The binder covers the exposed edge of a β-strand on the large ribosomal subunit protein bL21 from Chitinophagaceae, along with nearby loops and part of a neighboring strand. Charged side chains alternate with hydrophobic ones along this edge.

Target sequence: MFAVVTIAGQQFRVAKNDELYVHRLSGNEGDKVEFSDVLMTGTDSTIAVGSTVKAVIKAEIVSHEKGDKVLIFKKKRRKGYQKLNGHRQSLTKIKILDIA

Starting nanobody: QVQLQESGGGLVQAGGSLRLSCAASGHTFSIKYVGWFRQAPGKEREFVGAINWERGSTSYADSVKDRFTISRDNAKNTVYLEMNNLKPEDTAVYYCAAKVRNTYIINRADAYDYWGQGTQVTVSS

In silico complex, binder last:
Amino acid sequence: MFAVVTIAGQQFRVAKNDELYVHRLSGNEGDKVEFSDVLMTGTDSTIAVGSTVKAVIKAEIVSHEKGDKVLIFKKKRRKGYQKLNGHRQSLTKIKILDIA
Amino acid sequence: QVQLQESGGGLVQAGGSLRLSCAASGHTFSIKYVGWFRQAPGKEREFVGAINWERGSTSYADSVKDRFTISRDNAKNTVYLEMNNLKPEDTAVYYCAAKVRNTYIINRADAYDYWGQGTQVTVSS
Repeated sequence: MFAVVTIAGQQFRVAKNDELYVHRLSGNEGDKVEFSDVLMTGTDSTIAVGSTVKAVIKAEIVSHEKGDKVLIFKKKRRKGYQKLNGHRQSLTKIKILDIA
Repeated sequence: QVQLQESGGGLVQAGGSLRLSCAASGHTFSIKYVGWFRQAPGKEREFVGAINWERGSTSYADSVKDRFTISRDNAKNTVYLEMNNLKPEDTAVYYCAAKVRNTYIINRADAYDYWGQGTQVTVSS
């Protein structure tokens, strides 16, 4: 069984036992979190979408981390120069415990 | 503004069963979760389980998983905690709590905004 869920403003396809990085969540390692903004669920034989979706995503916070440094390319055409900025996203690693 | 009232506590022998009720009133449309917590004398308040108000999905602490069941009466603003195979270690004051914040944490007391007064459950050996 898989689900498509919105977590901290981004959409993810998840299944039980998946580990994934999402935008930083409040809370501590080991905290139980649930996500109810579930857009669809599916199995090998069925798909549920819209208002018929009743499942929530049950997960646990594994860690809080910074992502890899991302070079943000900015070009100001009128001034004719390029600027590179380093940026690291604040991320939370979660483990999917159940979709029910 | 949500008000919660627990009922159904009492004395029960080990191995027995008990059902607690949590009646919600006021702005119940704002509830995201109802949680059950318990506090034994001299200990900190402990998470027991929670139910998603709209979806009906339930989650439980490991210590009570498979023995306790949380449900909601759709026609009433009432949540139930059915406790089976009770052990002396389950003796505590049981509280229901309502989470109205749109945050994700469900198993910490500080995530819950409104609390009932508690009901005593005593399990004798």

Numbering runs sequentially along each chain, without an antibody scheme. All structures and binding outcomes here are computed, and none is measured. Each variant is built on the running best, and its mutations carry forward only if it takes over that role.

## Variant 1: R55W

The nanobody's R55, in CDR2, lies against target K54 and V56 and hydrogen-bonds to the S36 backbone. Given R55W, the variant is expected to fall short of the running best. No reliable binding mode emerges. A rigid indole probably cannot match arginine's flexible reach to the backbone.

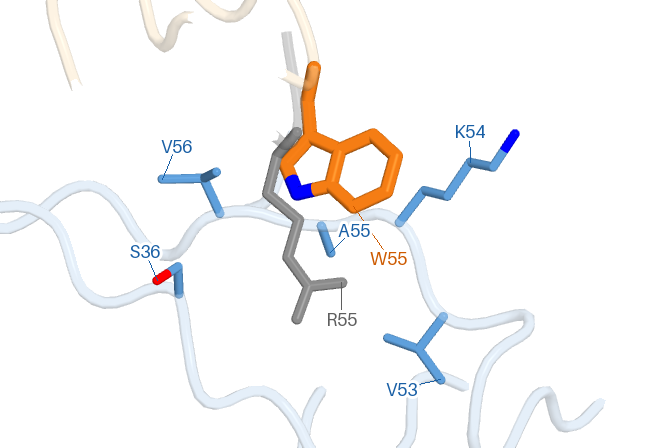
R55W near target S36, K54 and V56, with the old side chain gray, the new one orange and target residues blue. The close-ups each come from a single predicted structure, whose polar contacts are dashed; the discussion ignores those that don't recur across predictions.

## Variant 2: Y104M

In CDR3, Y104 rests on target L25, V33 and F35 and pairs its backbone with E34. The Y104M variant is predicted to bind more weakly than the running best. Its placement is uncertain. Methionine is hydrophobic too, but this patch may need a broad, flat ring.

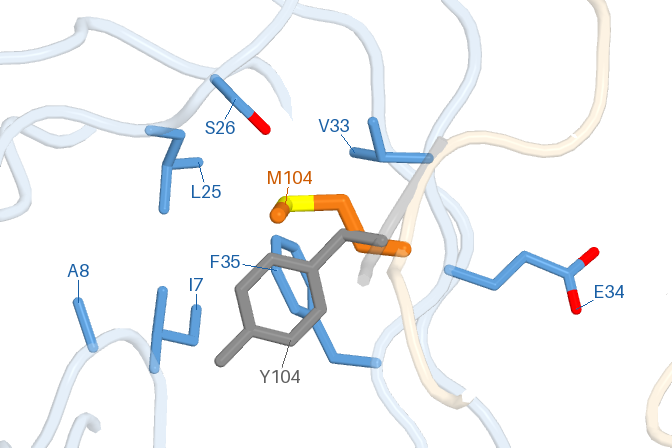
Y104M beside target L25, V33 and F35.

## Variant 3: Y104I+N107D

Y104 covers that same patch, while CDR3's N107 touches target K32 and hydrogen-bonds to its backbone. Scored against the target, the pair gives a predicted loss in affinity. The model cannot settle on a complex. Losing the ring or putting an acid near target D31 could each be responsible.

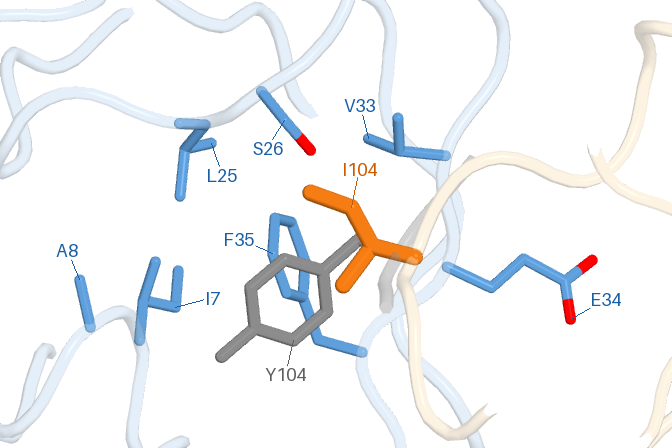
Y104I among target L25, V33 and F35.

## Variant 4: S59G

S59 in CDR2 hydrogen-bonds to target E34. With S59G, the variant is expected to surpass the running best, and the mutation is kept. Glycine makes no lasting contact, but the nanobody's N107 gains a hydrogen bond to target D31. The serine's bond seems dispensable, and a small shift in fit may account for the gain.

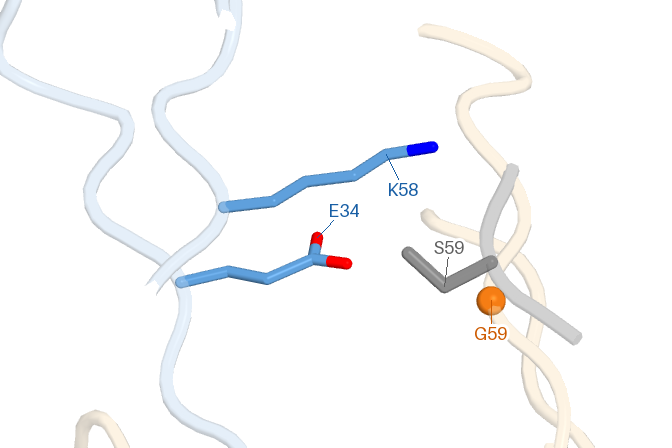
S59G near target E34 and K58.

## Variant 5: Y104L

Besides its hydrophobic and strand contacts, Y104 now hydrogen-bonds to the target's A8 backbone. Y104L is predicted to bind much more weakly than the running best. No dependable pose is found. Leucine lacks both the ring and the hydroxyl, so hydrophobicity alone looks insufficient.

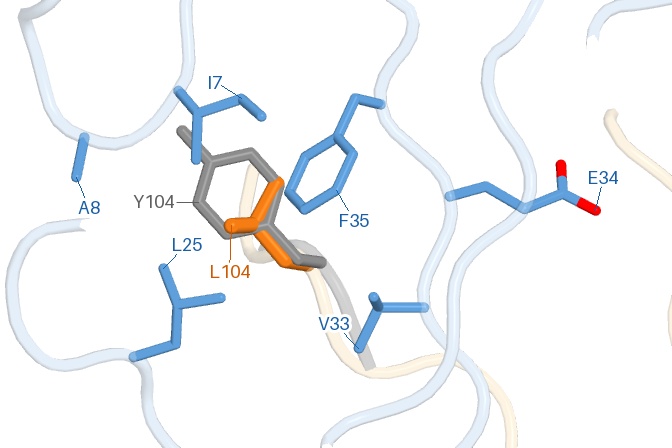
Y104L with target A8, L25, V33 and F35.

## Variant 6: I105P

CDR3's I105 sits against target S26 and V33. The predicted result of I105P is a large loss in affinity. The binder's position becomes unclear. Proline may distort the backbone between Y104 and I106, both of which pair with the target strand.

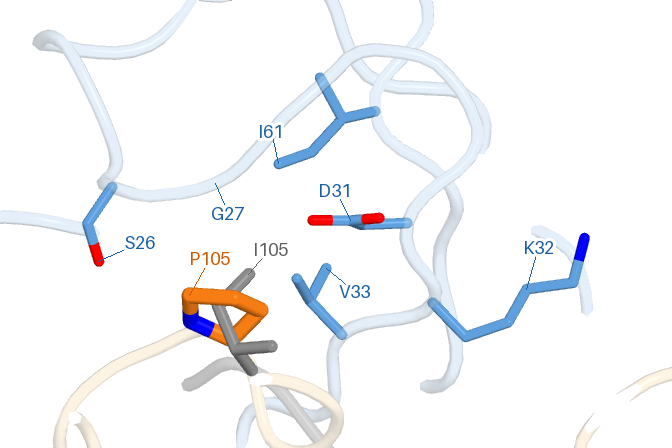
I105P next to target S26 and V33.

## Variant 7: T58Y+N107Y

T58 in CDR2 makes a backbone hydrogen bond to target K58, and N107 bonds to target D31 and the K32 backbone. Given both tyrosines, the variant is expected to fall far short of the running best. It docks in no convincing way. Crowding or the loss of asparagine's bonds is plausible, though the mutations cannot be separated.

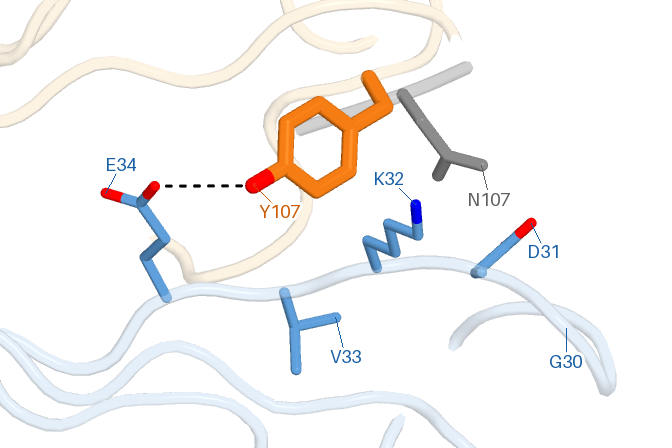
N107Y beside target D31 and K32.

## Variant 8: R108Y

CDR3's R108 leans on target D31, its salt-bridge partner in the starting design. R108Y is predicted to show much weaker binding than the running best. The complex is poorly defined. A positive charge probably suits this acidic spot better than a neutral ring.

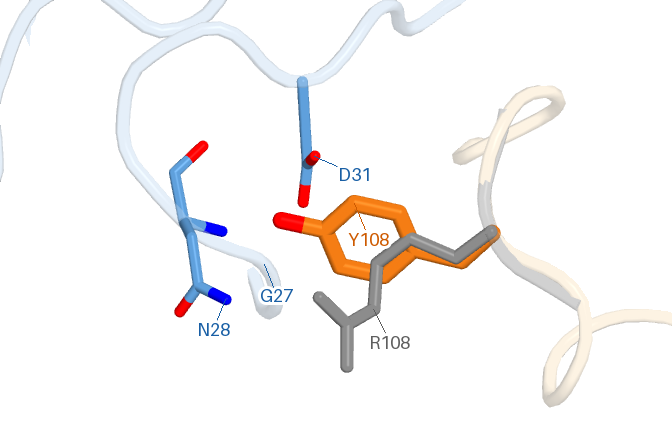
R108Y, laid onto the earlier design's pose, near target N28 and D31.

## Variant 9: T58E

T58 meets target K58 through a backbone hydrogen bond. T58E gives a large predicted drop in affinity. No trustworthy pose results. Glutamate might seem a natural partner for lysine and could keep the backbone bond, so the contacts don't explain this loss.

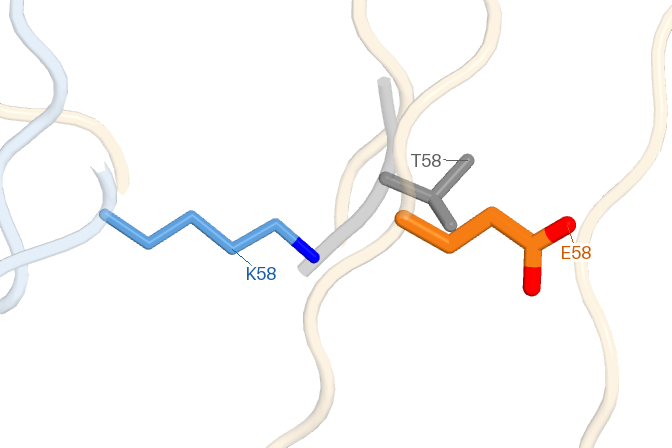
T58E near target K58.

## Variant 10: Y33M+Y104T

Y33 in CDR1 touches and hydrogen-bonds to target E34, while Y104 spans target A8, L25, V33 and F35. With both replaced, the variant is expected to trail the running best by a wide margin. Its orientation is unresolved. Both rings and their hydrogen bonds are at stake, and the blame cannot be divided.

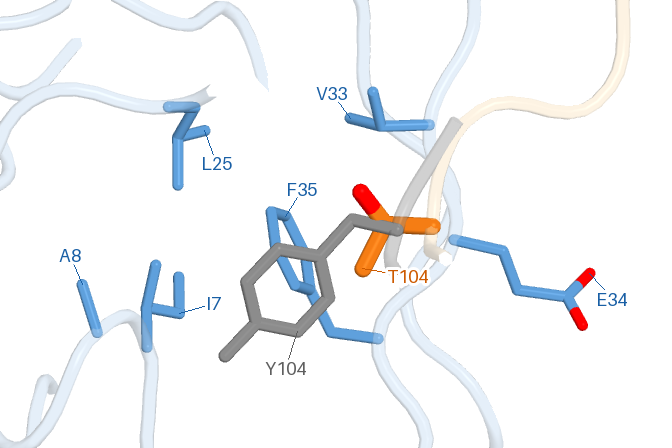
Y104T facing target A8, L25, V33 and F35.

## Variant 11: Y33R+R55W

Y33 holds target E34, and R55 lies along target K54 and V56, now bonding to the A55 backbone. This variant is predicted to bind far more weakly than the running best. Again the pose is unreliable. R55W was already unfavorable alone, so this says little about Y33R.

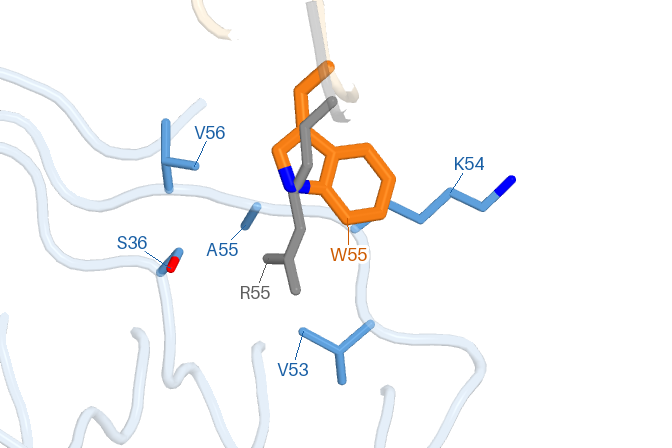
R55W alongside target K54, A55 and V56.

## Variant 12: Y104V

Y104 bridges the target's hydrophobic patch and the A8 backbone. Y104V comes out with a steep loss in predicted affinity. No clear binding geometry appears. Valine is probably too short to cover the patch, and it has no hydroxyl to offer A8.

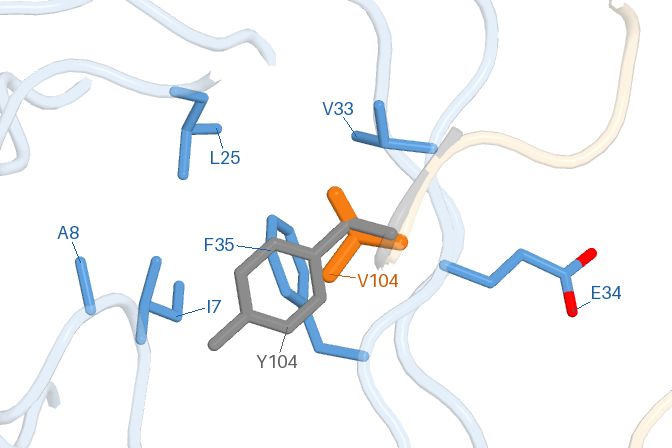
Y104V with target A8, L25, V33 and F35.

## Variant 13: Y33R

Y33 offers target E34 a ring to rest on and a hydrogen bond. Given Y33R alone, the variant is expected to fall well below the running best. Yet arginine touches E34 and forms a salt bridge with it. The nanobody's N52 and S57 also gain hydrogen bonds to E34, while I106 loses contact with it. These exposed polar bonds may not make up for the lost packing around the glutamate.

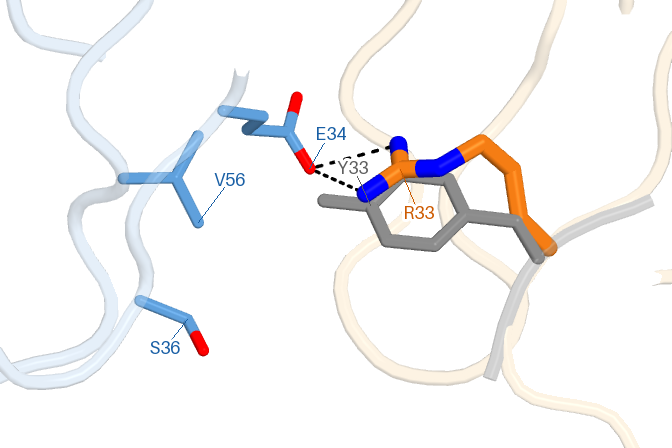
Y33R beside target E34, S36 and V56.

## Variant 14: I105V

I105 contacts target S26 and V33. I105V is predicted to bind much more strongly than the running best, and it is carried forward. Valine touches target D31 and V33. The nanobody's N52 gains a hydrogen bond to target S36, while N107 loses its bond to D31. Dropping a methyl group while keeping the β-branch may let the loop seat more closely.

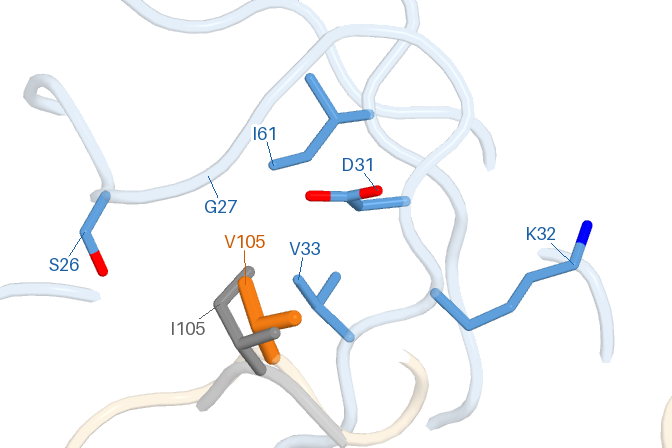
I105V among target S26, D31 and V33.

## Variant 15: T58G+G59N

T58 has its backbone bond to target K58, and G59 has no consistent partner. Together the mutations give a predicted gain in affinity, and both are kept. G58 retains the backbone bond, and N59 hydrogen-bonds to target E34. In the framework, F47 now touches target K32 and Y60 makes a backbone hydrogen bond with it. N107 regains its bond to target D31, while R108 loses a salt bridge there. This side of the nanobody seems to settle closer, but neither mutation can be credited alone.

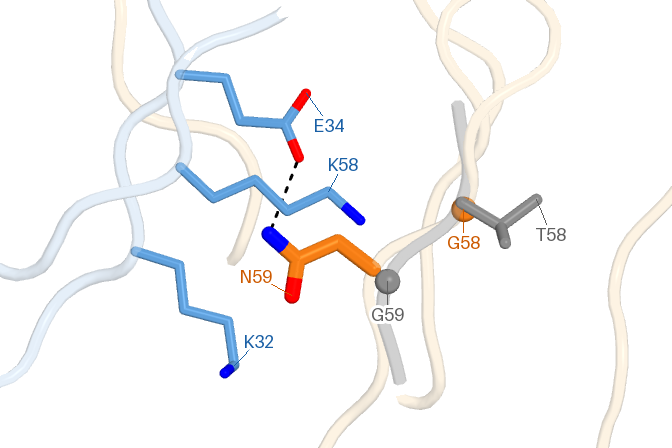
G59N and T58G near target K32, E34 and K58.

## Variant 16: S57F+V105G

CDR2's S57 only grazes target V56 and K58, and V105 rests against target D31. With S57F+V105G, the variant is expected to lag far behind the running best. The model finds no firm placement. Glycine could loosen the CDR3 strand, or phenylalanine could crowd CDR2.

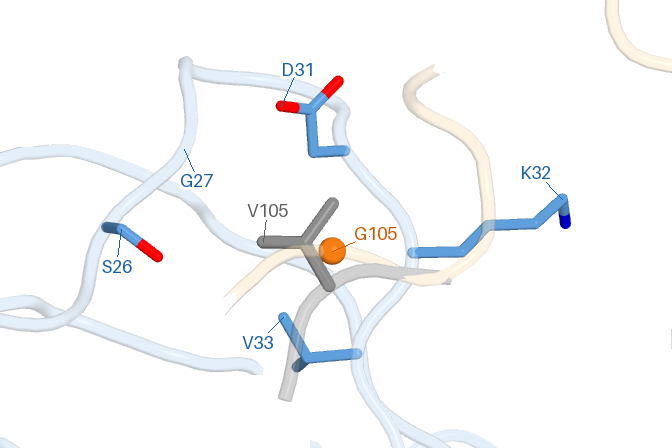
V105G, laid onto the earlier design's pose, near target D31, K32 and V33.

## Variant 17: S57G+Y104V

S57 is at the fringe of the interface, while Y104 reaches target A8, L25, V33 and F35. The variant is predicted to show far weaker binding than the running best. G57 has no stable contact. V104 keeps V33, F35 and the E34 backbone pairing but loses L25 and A8. R108 recovers its salt bridge to target D31, and N52 loses its bond to target S36. The shorter reach fits the earlier Y104V result, though S57G may contribute.

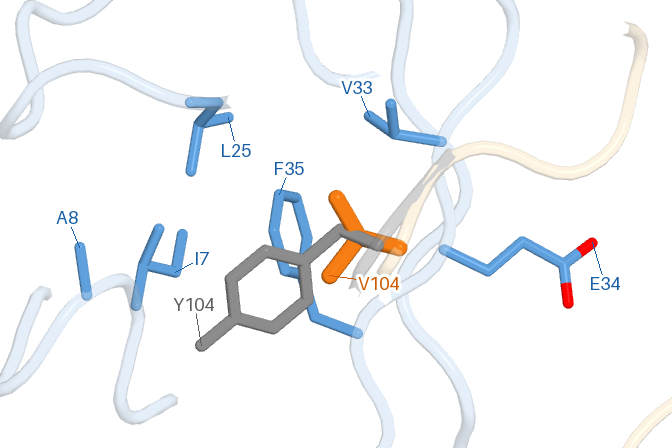
Y104V amid target A8, L25, V33 and F35.

## Variant 18: S57Y

S57 makes only glancing contact with target V56 and K58. S57Y gives a predicted loss in affinity. Tyrosine lies against target V56 and A100, and R108 forms its salt bridge with target D31. The added contacts don't explain the decline, although a bulky ring could disturb the fit nearby.

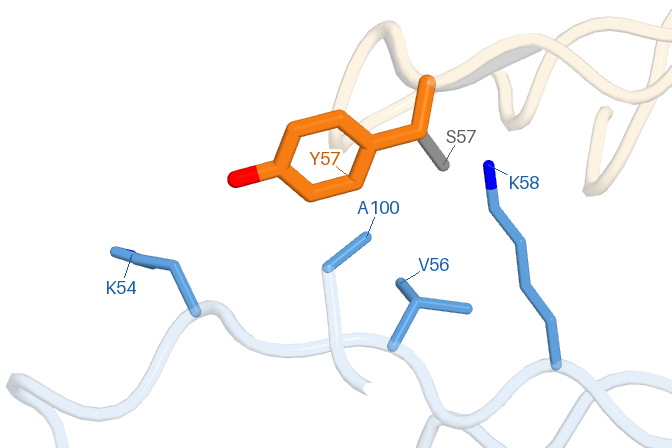
S57Y near target V56, K58 and A100.

## What the predictions favor

The best design overall is variant 15, which differs from the start by T58G+S59N+I105V. It has a confidently modelled interface and much stronger predicted binding.

Final nanobody: QVQLQESGGGLVQAGGSLRLSCAASGHTFSIKYVGWFRQAPGKEREFVGAINWERGSGNYADSVKDRFTISRDNAKNTVYLEMNNLKPEDTAVYYCAAKVRNTYVINRADAYDYWGQGTQVTVSS

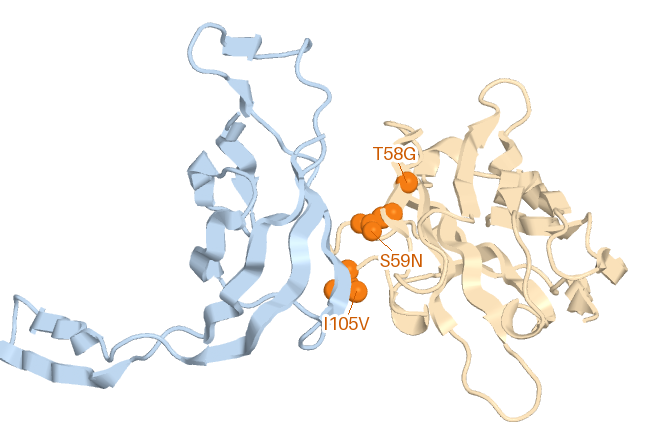
The final complex, with the target pale blue, the binder pale orange and side chains that differ from the start as orange spheres.

The predictions favor a CDR3 that pairs with the target strand, through the backbones of Y104 and I106 to target E34 and K32. Tyrosine suits position 104, covering target L25, V33 and F35 while bonding to A8, and every variant replacing it fares worse. Position 105 favors a compact branched residue, with valine ahead of isoleucine and proline disfavored.

Around target D31 and K32, the models favor keeping the polar N107 and positive R108, although N107 is never changed alone. Target E34 prefers tyrosine to arginine at binder position 33. In CDR2, the long, flexible R55 beats tryptophan, and the G58 and N59 pair accompanies extra framework contact with target K32.

Avoid aliphatic replacements at 104, glutamate at 58, and aromatic rings at 55, 57 or 108. Be wary of chasing salt bridges too, since several variants gain one and still lose predicted affinity.